# Substitutions in an antibody Fv against an Exiguobacterium DUF2187 protein

The target is a DUF2187 domain-containing protein from Exiguobacterium.

Target sequence: MGVSEEFLVGDIVKSTREGWVAEVTAVLTNTVIGDVSIMEEFQQLGLEFEKQVLLKSELELIERAS

Starting Fv, with heavy chain (HC) and light chain (LC) each numbered sequentially: VH: QVQLVQSGAEVKKPGASVKVSCKASGYRFTVFYIHWVRQAPGQGLEWMGYIDPEYGETEYNQKFKDRVTMTRDTSTSTVYMELSSLRSEDTAVYYCARFLGRKGKRDYWGQGTLVTVSS VL: DVVMTQSPLSLPVTLGQPASISCRSSQSLVQSNGNTNLHWFQQRPGQSPRRLIYKVSNRASGVPDRFSGSGSGTDFTLKISRVEAEDVGVYYCSQNRNNRLTFGGGTKVEIK

Predicted structure:
Amino acid sequence: MGVSEEFLVGDIVKSTREGWVAEVTAVLTNTVIGDVSIMEEFQQLGLEFEKQVLLKSELELIERAS
Amino acid sequence: QVQLVQSGAEVKKPGASVKVSCKASGYRFTVFYIHWVRQAPGQGLEWMGYIDPEYGETEYNQKFKDRVTMTRDTSTSTVYMELSSLRSEDTAVYYCARFLGRKGKRDYWGQGTLVTVSS
Amino acid sequence: DVVMTQSPLSLPVTLGQPASISCRSSQSLVQSNGNTNLHWFQQRPGQSPRRLIYKVSNRASGVPDRFSGSGSGTDFTLKISRVEAEDVGVYYCSQNRNNRLTFGGGTKVEIK
């Protein structure tokens, strides 16, 4: 987290609160939409929906968009 | 920018061991499993196992369980696959790979390491 | 472990014509959560494999729409609607039930 850090569509991020790894599909003001189904372990999370709203303040950048 | 770079080709005699390295860069190393897949000349792909780099936990194909060991060094972002008691049928190209499971876009394969086992 | 059987092993095809590859698993690949982790990989001559289709029917990023996957349970099919020269290579189905991967034996697609 930092004021100069911007997340981009296609970035891979990890939620520090949930521990989820996601691909950013949309970037909003304080949140991103993250696709958590990119991990094989997604089904073990028990989530109904593949896309989740994630707070930017709780994200770590794992991998920049390719 | 994500890369998996493997160590160079090896020539071994039967009964020896080989240890292949795979150095990851361009992403946070500990987040994704690293798989090892081999391919004998003219043959198909054969999964050998994976390692979770964060905890060092492994899962091996039963065929190799008694002879394979996978380890990692988080300080160098490197995984290792060691195969012992080599036989001529272990001659193959050995790949490390990172899969994101489903999308393919973020799958990365190392360049492959040829291991030749000959008497 | 789950055994994956592909047919044909060799598939010579005329440019511009369709190709169809079959994959059969020894057990149902439908998991209790409804998910079917059946994938297709393409390996061009001299290259590392790449994921072509994931979860039966979804094209991976950058894969042309002439590739399609279908099937359920134990029987799966990869189709190429119009084979191009760049489609030469070996195609593998794979599954990862219980986090253990197995690959089919491969189908070599070549231009006749």

All structures and binding outcomes here are computational predictions, and none has been measured.

## HC CDR1 and the LC loops

Trial 1 changes HC arginine 28 to leucine and LC asparagine 35 to isoleucine. HC Arg28 forms a salt bridge with target Glu60 and lies against target Ile62, backbone bonded to backbone, while LC Asn35 rests on target Gln43. Applied to this binder, the pair is predicted to be detrimental to binding and is dropped. HC Leu28 keeps the Ile62 contacts but loses the salt bridge, and LC Ile35 only grazes the target. Either loss could contribute.

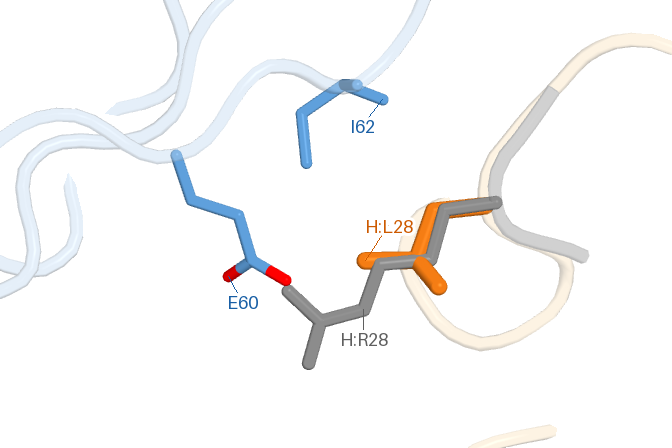
HC arginine 28 to leucine near target Glu60 and Ile62, with the old side chain gray, the new one orange and target residues blue. Only one of the repeated predictions is pictured each time, with dashes for its possible hydrogen bonds; some don't hold up in repeat predictions, and the text doesn't count them.

Trial 2 changes LC asparagine 99 to phenylalanine, in CDR3, where the asparagine just brushes target Gln44. In terms of binding, this presumably leaves the binder on par with the parent sequence, which is retained. The ring packs against target Glu40, Glu41 and Gln44, and contacts form elsewhere, without a clear predicted benefit.

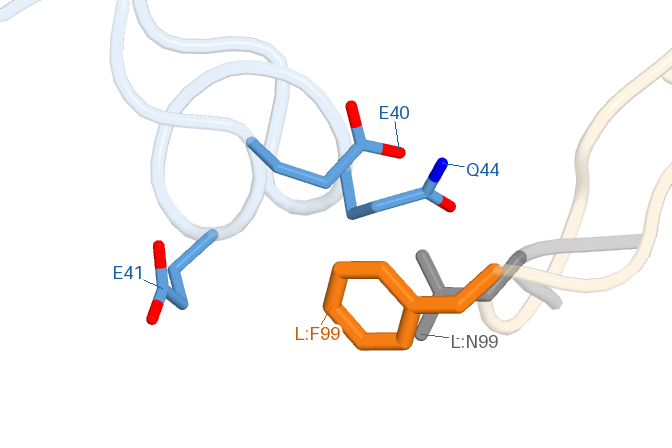
LC asparagine 99 to phenylalanine, with target Glu40, Glu41 and Gln44.

Trial 3 changes HC aspartate 107 to phenylalanine, LC glutamine 31 to glycine, LC asparagine 37 to leucine and LC arginine 97 to serine. None of the original residues touches the target consistently. Predicted binding falls far below that of the parent sequence, and the set is discarded. No reliable complex emerges, so contacts cannot explain the loss.

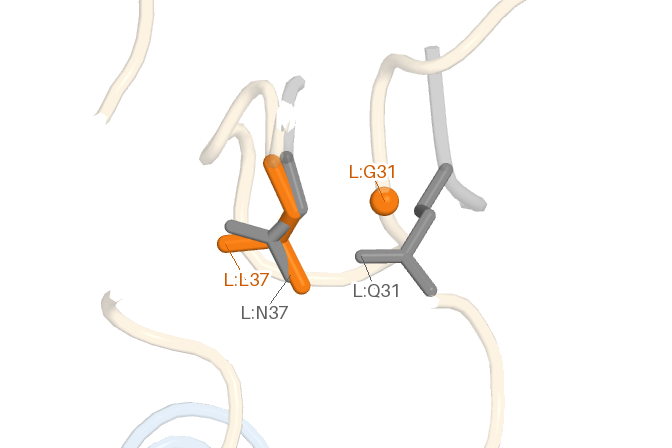
LC asparagine 37 to leucine and glutamine 31 to glycine, overlaid on the parent's pose, with no target residue close enough to draw.

Trial 4 combines HC arginine 28 to methionine, at the contact with target Glu60 and Ile62, with HC aspartate 107 to phenylalanine, which has no steady partner. In short, the prediction is much worse, and neither is kept. The pose is again uncertain. HC Phe107 is common to trials 3 and 4, which suggests, without isolating it, that the aspartate supports the CDR3 loop.

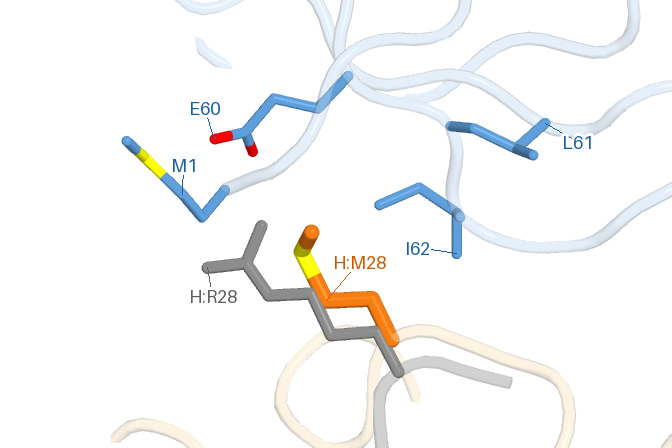
HC arginine 28 to methionine, with target Glu60, Leu61 and Ile62.

Trial 5 changes HC arginine 28 to leucine, tyrosine 33 to lysine, leucine 100 to tryptophan and tyrosine 108 to threonine. Besides the HC Arg28 contacts, HC Leu100 packs against target Ile38, HC Tyr108 skims target Glu63 and Ser66, and HC Tyr33 has no stable contact. The binder bearing these is expected to bind less well than the parent sequence, which stays. Without a dependable pose, the cause is unresolved.

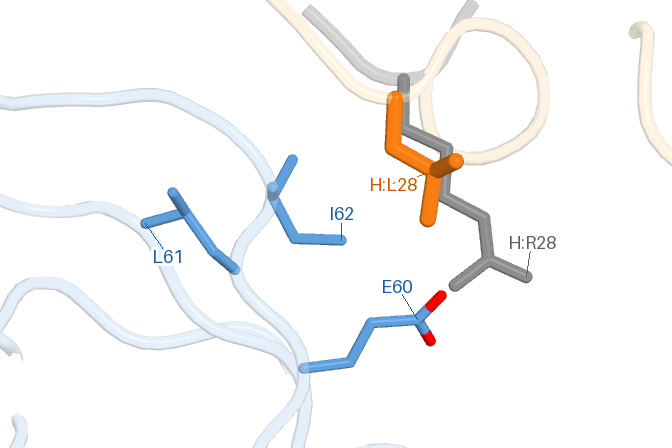
HC arginine 28 to leucine, with target Glu60, Leu61 and Ile62.

## HC CDR3 and its LC neighbors

Trial 6 changes HC arginine 102 to proline and arginine 106 to histidine. HC Arg102 lies loosely along the target between Ser37 and Gln43. HC Arg106 packs against target Ile12, hydrogen-bonds to the Gly10 backbone and pairs with Glu63. Applied together, the substitutions are predicted to benefit binding, and the variant becomes the parent sequence. The pose shifts: HC Pro102 settles against target Gln43, while HC His106 keeps Ile12 and hydrogen-bonds to target Glu23. Proline may stiffen the loop and the shorter histidine may fit better, but their effects are not separated.

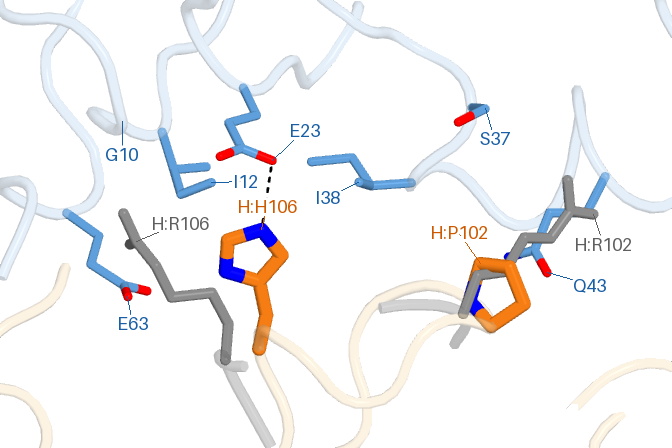
HC arginine 106 to histidine and arginine 102 to proline, with target Ile12, Glu23, Gln43 and Glu63.

Trial 7 changes LC leucine 101 to tyrosine, at a CDR3 position with no lasting target contact. For binding, the variant is presumably level with the parent sequence and is not adopted. The tyrosine also finds no partner, and HC Leu100 loses its packing on target Ile38 at little apparent cost.

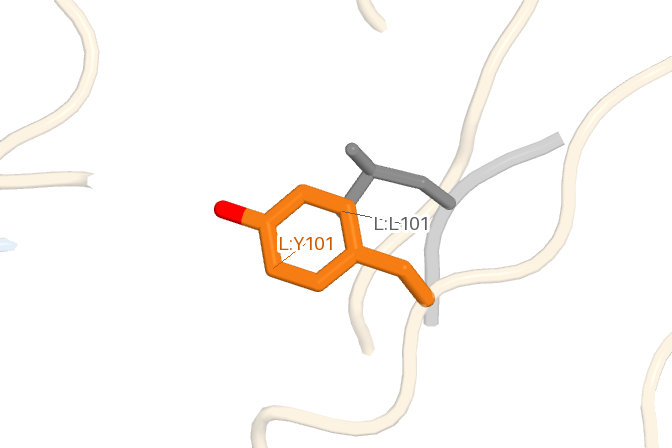
LC leucine 101 to tyrosine, with no target residue close enough to draw.

Trial 8 changes HC tyrosine 27 to aspartate, glycine 101 to methionine, histidine 106 to arginine and tyrosine 108 to proline. HC Tyr27 packs against target Glu63, which HC Tyr108 grazes. HC Gly101 bonds backbone to backbone with target Ile38, and HC His106 engages target Ile12 and Glu23. Modelled binding drops sharply, so the parent sequence stands. No trustworthy pose results, although an aspartate beside target Glu63 and added bulk at the glycine are plausible liabilities.

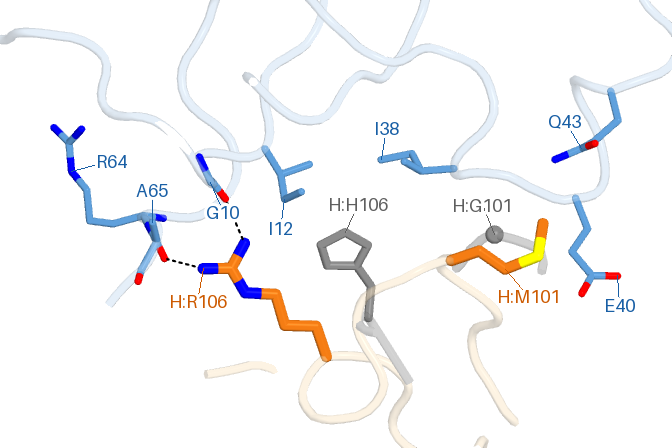
HC histidine 106 to arginine and glycine 101 to methionine, with target Gly10, Ile12, Ile38 and Gln43.

Trial 9 changes HC arginine 98 to tyrosine, LC glutamine 31 to tyrosine, LC asparagine 33 to tyrosine and LC asparagine 35 to histidine. HC Arg98 forms a salt bridge with target Glu63. LC Asn33 and Asn35 hydrogen-bond to the backbone of target Gln44 and Gln43, respectively, and LC Gln31 lightly touches Gln44. Summed up, the predicted outcome is far worse, and the set is rejected. The complex cannot be placed reliably. Losing the charge pair or crowding the target helix with rings could be responsible.

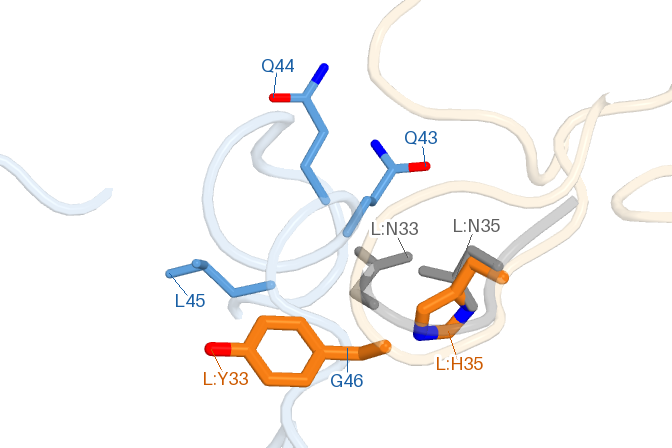
LC asparagine 33 to tyrosine and asparagine 35 to histidine, overlaid on the parent's pose, with target Gln43 through Gly46.

## The target helix and the HC periphery

Trial 10 changes HC arginine 28 to threonine, HC phenylalanine 32 to leucine, LC asparagine 37 to leucine and LC asparagine 99 to phenylalanine. HC Arg28 contacts target Glu60 and Ile62, and HC Phe32 packs against target Val21 and Ile62. LC Asn37 has no steady contact, and LC Asn99 brushes target Glu40. The binder bearing all four is predicted to bind better and becomes the parent sequence.

HC Thr28 keeps the Ile62 contacts and hydrogen-bonds to the target Leu61 backbone, so the Glu60 salt bridge appears dispensable. HC Leu32 makes no stable contact. LC Leu37 and Phe99 both pack against target Gln44, with the ring also covering Glu40 and Glu41. LC Gln31 and Asn33 gain bonds to the helix backbone. A closer fit around the helix is a likely explanation, though no single substitution can be credited.

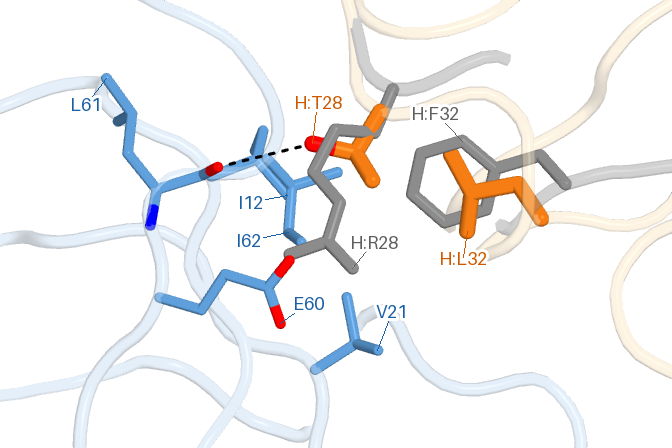
HC arginine 28 to threonine and phenylalanine 32 to leucine, with target Val21, Glu60, Leu61 and Ile62.

Trial 11 changes LC asparagine 35 to tyrosine and asparagine 96 to lysine. LC Asn35 hydrogen-bonds to the target Gln43 backbone, and LC Asn96 to target Glu40 and, through backbone, Gln44. The pair is predicted to harm binding and is not kept. LC Lys96 gains a salt bridge with Glu40 and LC Tyr35 packs against Gln43, but the backbone bonds from LC Gln31 and Asn33 disappear. The larger side chains probably disturb the polar network.

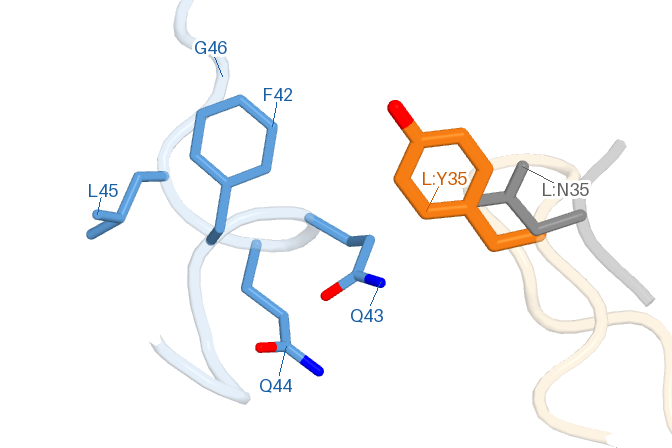
LC asparagine 35 to tyrosine, with target Phe42 through Gly46.

Trial 12 changes HC tyrosine 55 to aspartate, at a CDR2 position without steady target contact. In terms of binding, this presumably makes the binder superior to the parent sequence, and it is carried forward. The aspartate makes no steady contact either, so the contacts do not explain the gain.

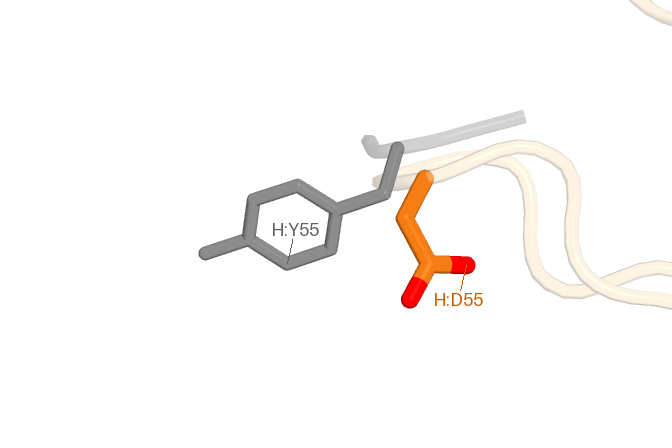
HC tyrosine 55 to aspartate, with no target residue close enough to draw.

Trial 13 changes HC leucine 100 to phenylalanine, where the leucine packs against target Ile12 and Ile38. Predicted binding goes down, and leucine is retained. The ring keeps both partners and reaches target Val21, but HC Val31 loses target Lys14. Extra bulk may displace neighboring contacts.

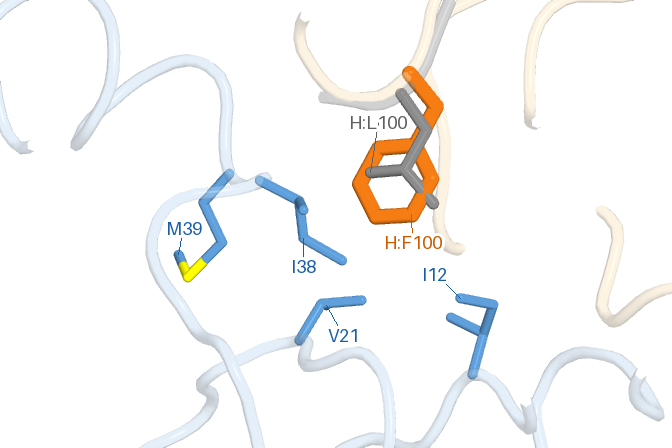
HC leucine 100 to phenylalanine, with target Ile12, Val21 and Ile38.

Trial 14 changes LC phenylalanine 99 to leucine, where the ring covers target Glu40, Glu41 and Gln44. In a word, the prediction is worse, so phenylalanine stays. Leucine no longer reaches Glu41, and LC Asn96 loses its bond to Glu40, although HC Tyr33 and His35 pick up these glutamates. The broad ring seems to suit the helix in this background, despite its neutral result in trial 2.

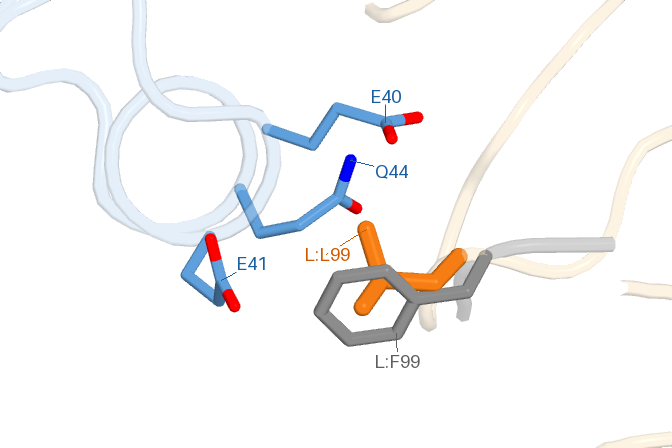
LC phenylalanine 99 to leucine, with target Glu40, Glu41 and Gln44.

## Contacts around target Glu23 and Gln43

Trial 15 changes HC histidine 106 to glutamate and LC glutamine 31 to serine. The histidine engages target Ile12 and Glu23, and the glutamine bonds to the target Gln44 backbone. The binder bearing both is expected to bind far less well than the parent sequence, and is discarded. HC Glu106 sits near target Glu23 and Glu63, where repulsion is likely, and the shorter LC Ser31 loses the backbone bond.

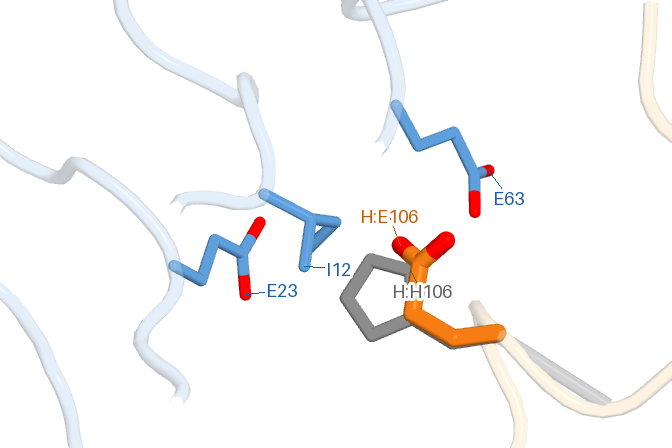
HC histidine 106 to glutamate, with target Ile12, Glu23 and Glu63.

Trial 16 changes HC threonine 28 to valine, HC leucine 100 to aspartate, LC asparagine 35 to serine and LC lysine 55 to leucine. HC Thr28 contacts target Ile62, and HC Leu100 target Ile12 and Ile38. LC Asn35 bonds to the backbone of target Gln43 and Gln44, and LC Lys55 to Gln43. The set is predicted to be strongly detrimental and is dropped. HC Val28 preserves its contacts, but the pose shifts, HC Asp100 only grazes Ile38, and both LC positions disengage. A charge on the hydrophobic patch and the lost hydrogen bonds probably both contribute.

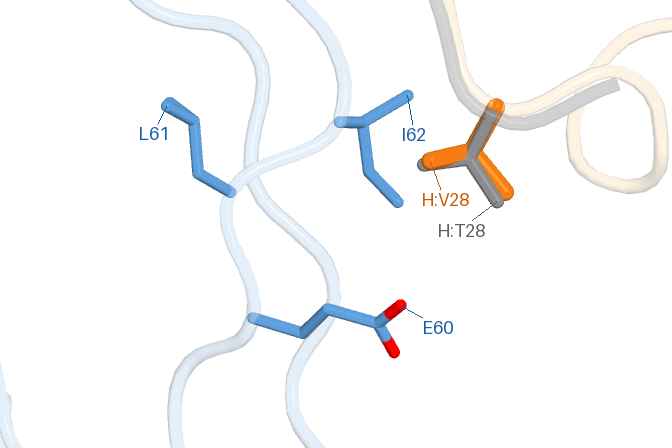
HC threonine 28 to valine, with target Glu60, Leu61 and Ile62.

Trial 17 changes HC lysine 105 to glutamate and LC leucine 37 to methionine. The lysine forms a salt bridge with target Glu23, and the leucine packs against target Gln44. For binding, the variant is presumably far inferior to the parent sequence, which is retained. HC Glu105 places like charge beside Glu23, LC Met37 loses steady contact, and other contacts with the helix lapse. Repulsion and poorer packing may both matter.

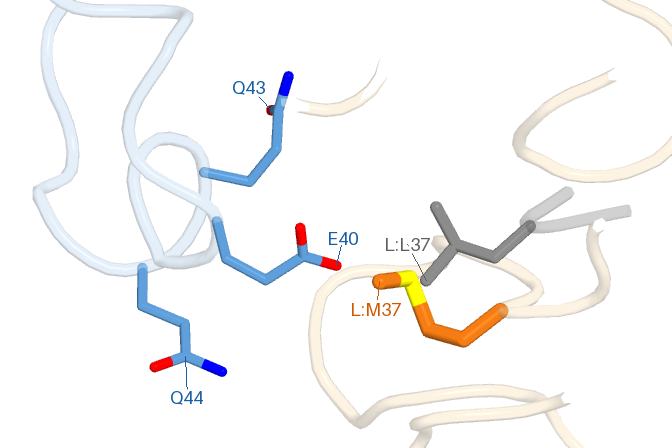
LC leucine 37 to methionine, with target Glu40, Gln43 and Gln44.

Trial 18 changes HC proline 102 to serine, HC lysine 105 to tyrosine, LC leucine 37 to phenylalanine and LC asparagine 98 to leucine. HC Pro102 rests on target Gln43, HC Lys105 pairs with target Glu23, and both LC residues contact target Gln44. Computed binding is sharply down, and the set is rejected. HC Tyr105 offers Glu23 only a hydrogen bond, LC Phe37 moves onto Gln43, and HC Ser102 and LC Leu98 lose contact. LC CDR1 also gives up backbone bonds, suggesting a general loosening.

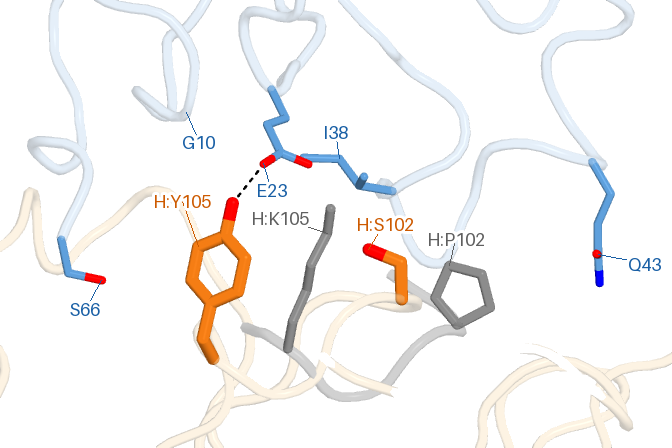
HC lysine 105 to tyrosine and proline 102 to serine, with target Glu23, Ile38 and Gln43.

## The resulting interface

The best design comes from trial 12. It carries HC Thr28, Leu32, Asp55, Pro102 and His106 with LC Leu37 and Phe99. It is predicted to bind far better than the starting Fv, with a confidently modelled interface.

Its sequence is: VH: QVQLVQSGAEVKKPGASVKVSCKASGYTFTVLYIHWVRQAPGQGLEWMGYIDPEDGETEYNQKFKDRVTMTRDTSTSTVYMELSSLRSEDTAVYYCARFLGPKGKHDYWGQGTLVTVSS VL: DVVMTQSPLSLPVTLGQPASISCRSSQSLVQSNGNTLLHWFQQRPGQSPRRLIYKVSNRASGVPDRFSGSGSGTDFTLKISRVEAEDVGVYYCSQNRNFRLTFGGGTKVEIK

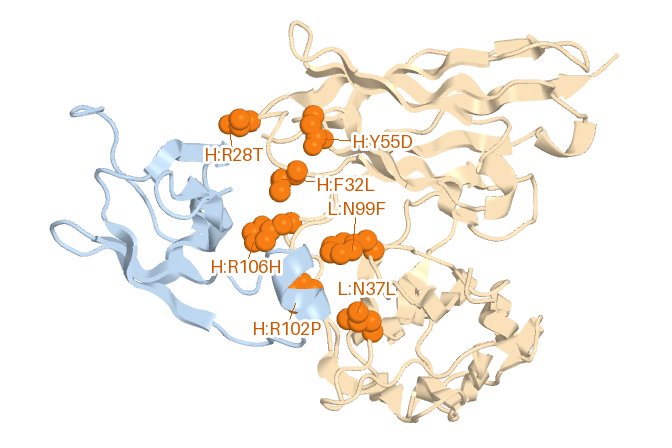
The whole final complex, with the target pale blue, the binder pale orange and side chains that differ from the start as orange spheres.

On the target's strands and adjoining loop, the predictions favor a medium aliphatic side chain, HC Leu100, against Ile12 and Ile38, with HC Gly101 bonding to the Ile38 backbone. They favor cationic or hydrogen-bonding partners for the glutamates: HC Lys105 and His106 for target Glu23, and HC Arg98 for target Glu63, against which HC Tyr27 also packs. Target Ile62 takes packing and a backbone bond from HC Thr28, with no salt bridge to Glu60 needed.

On the target helix, they favor packing by HC Pro102, LC Leu37 and the aromatic LC Phe99, surrounded by hydrogen bonds from LC Gln31, Asn33, Asn35, Lys55, Asn96 and Asn98. HC Asp55 is favored for reasons the contacts do not reveal.

The predictions disfavor phenylalanine at HC 100 and leucine in place of LC Phe99. On evidence from combined substitutions only, they also argue against acidic residues at HC 100, 105 and 106, phenylalanine at HC 107, and replacing the LC amides that bond to the helix.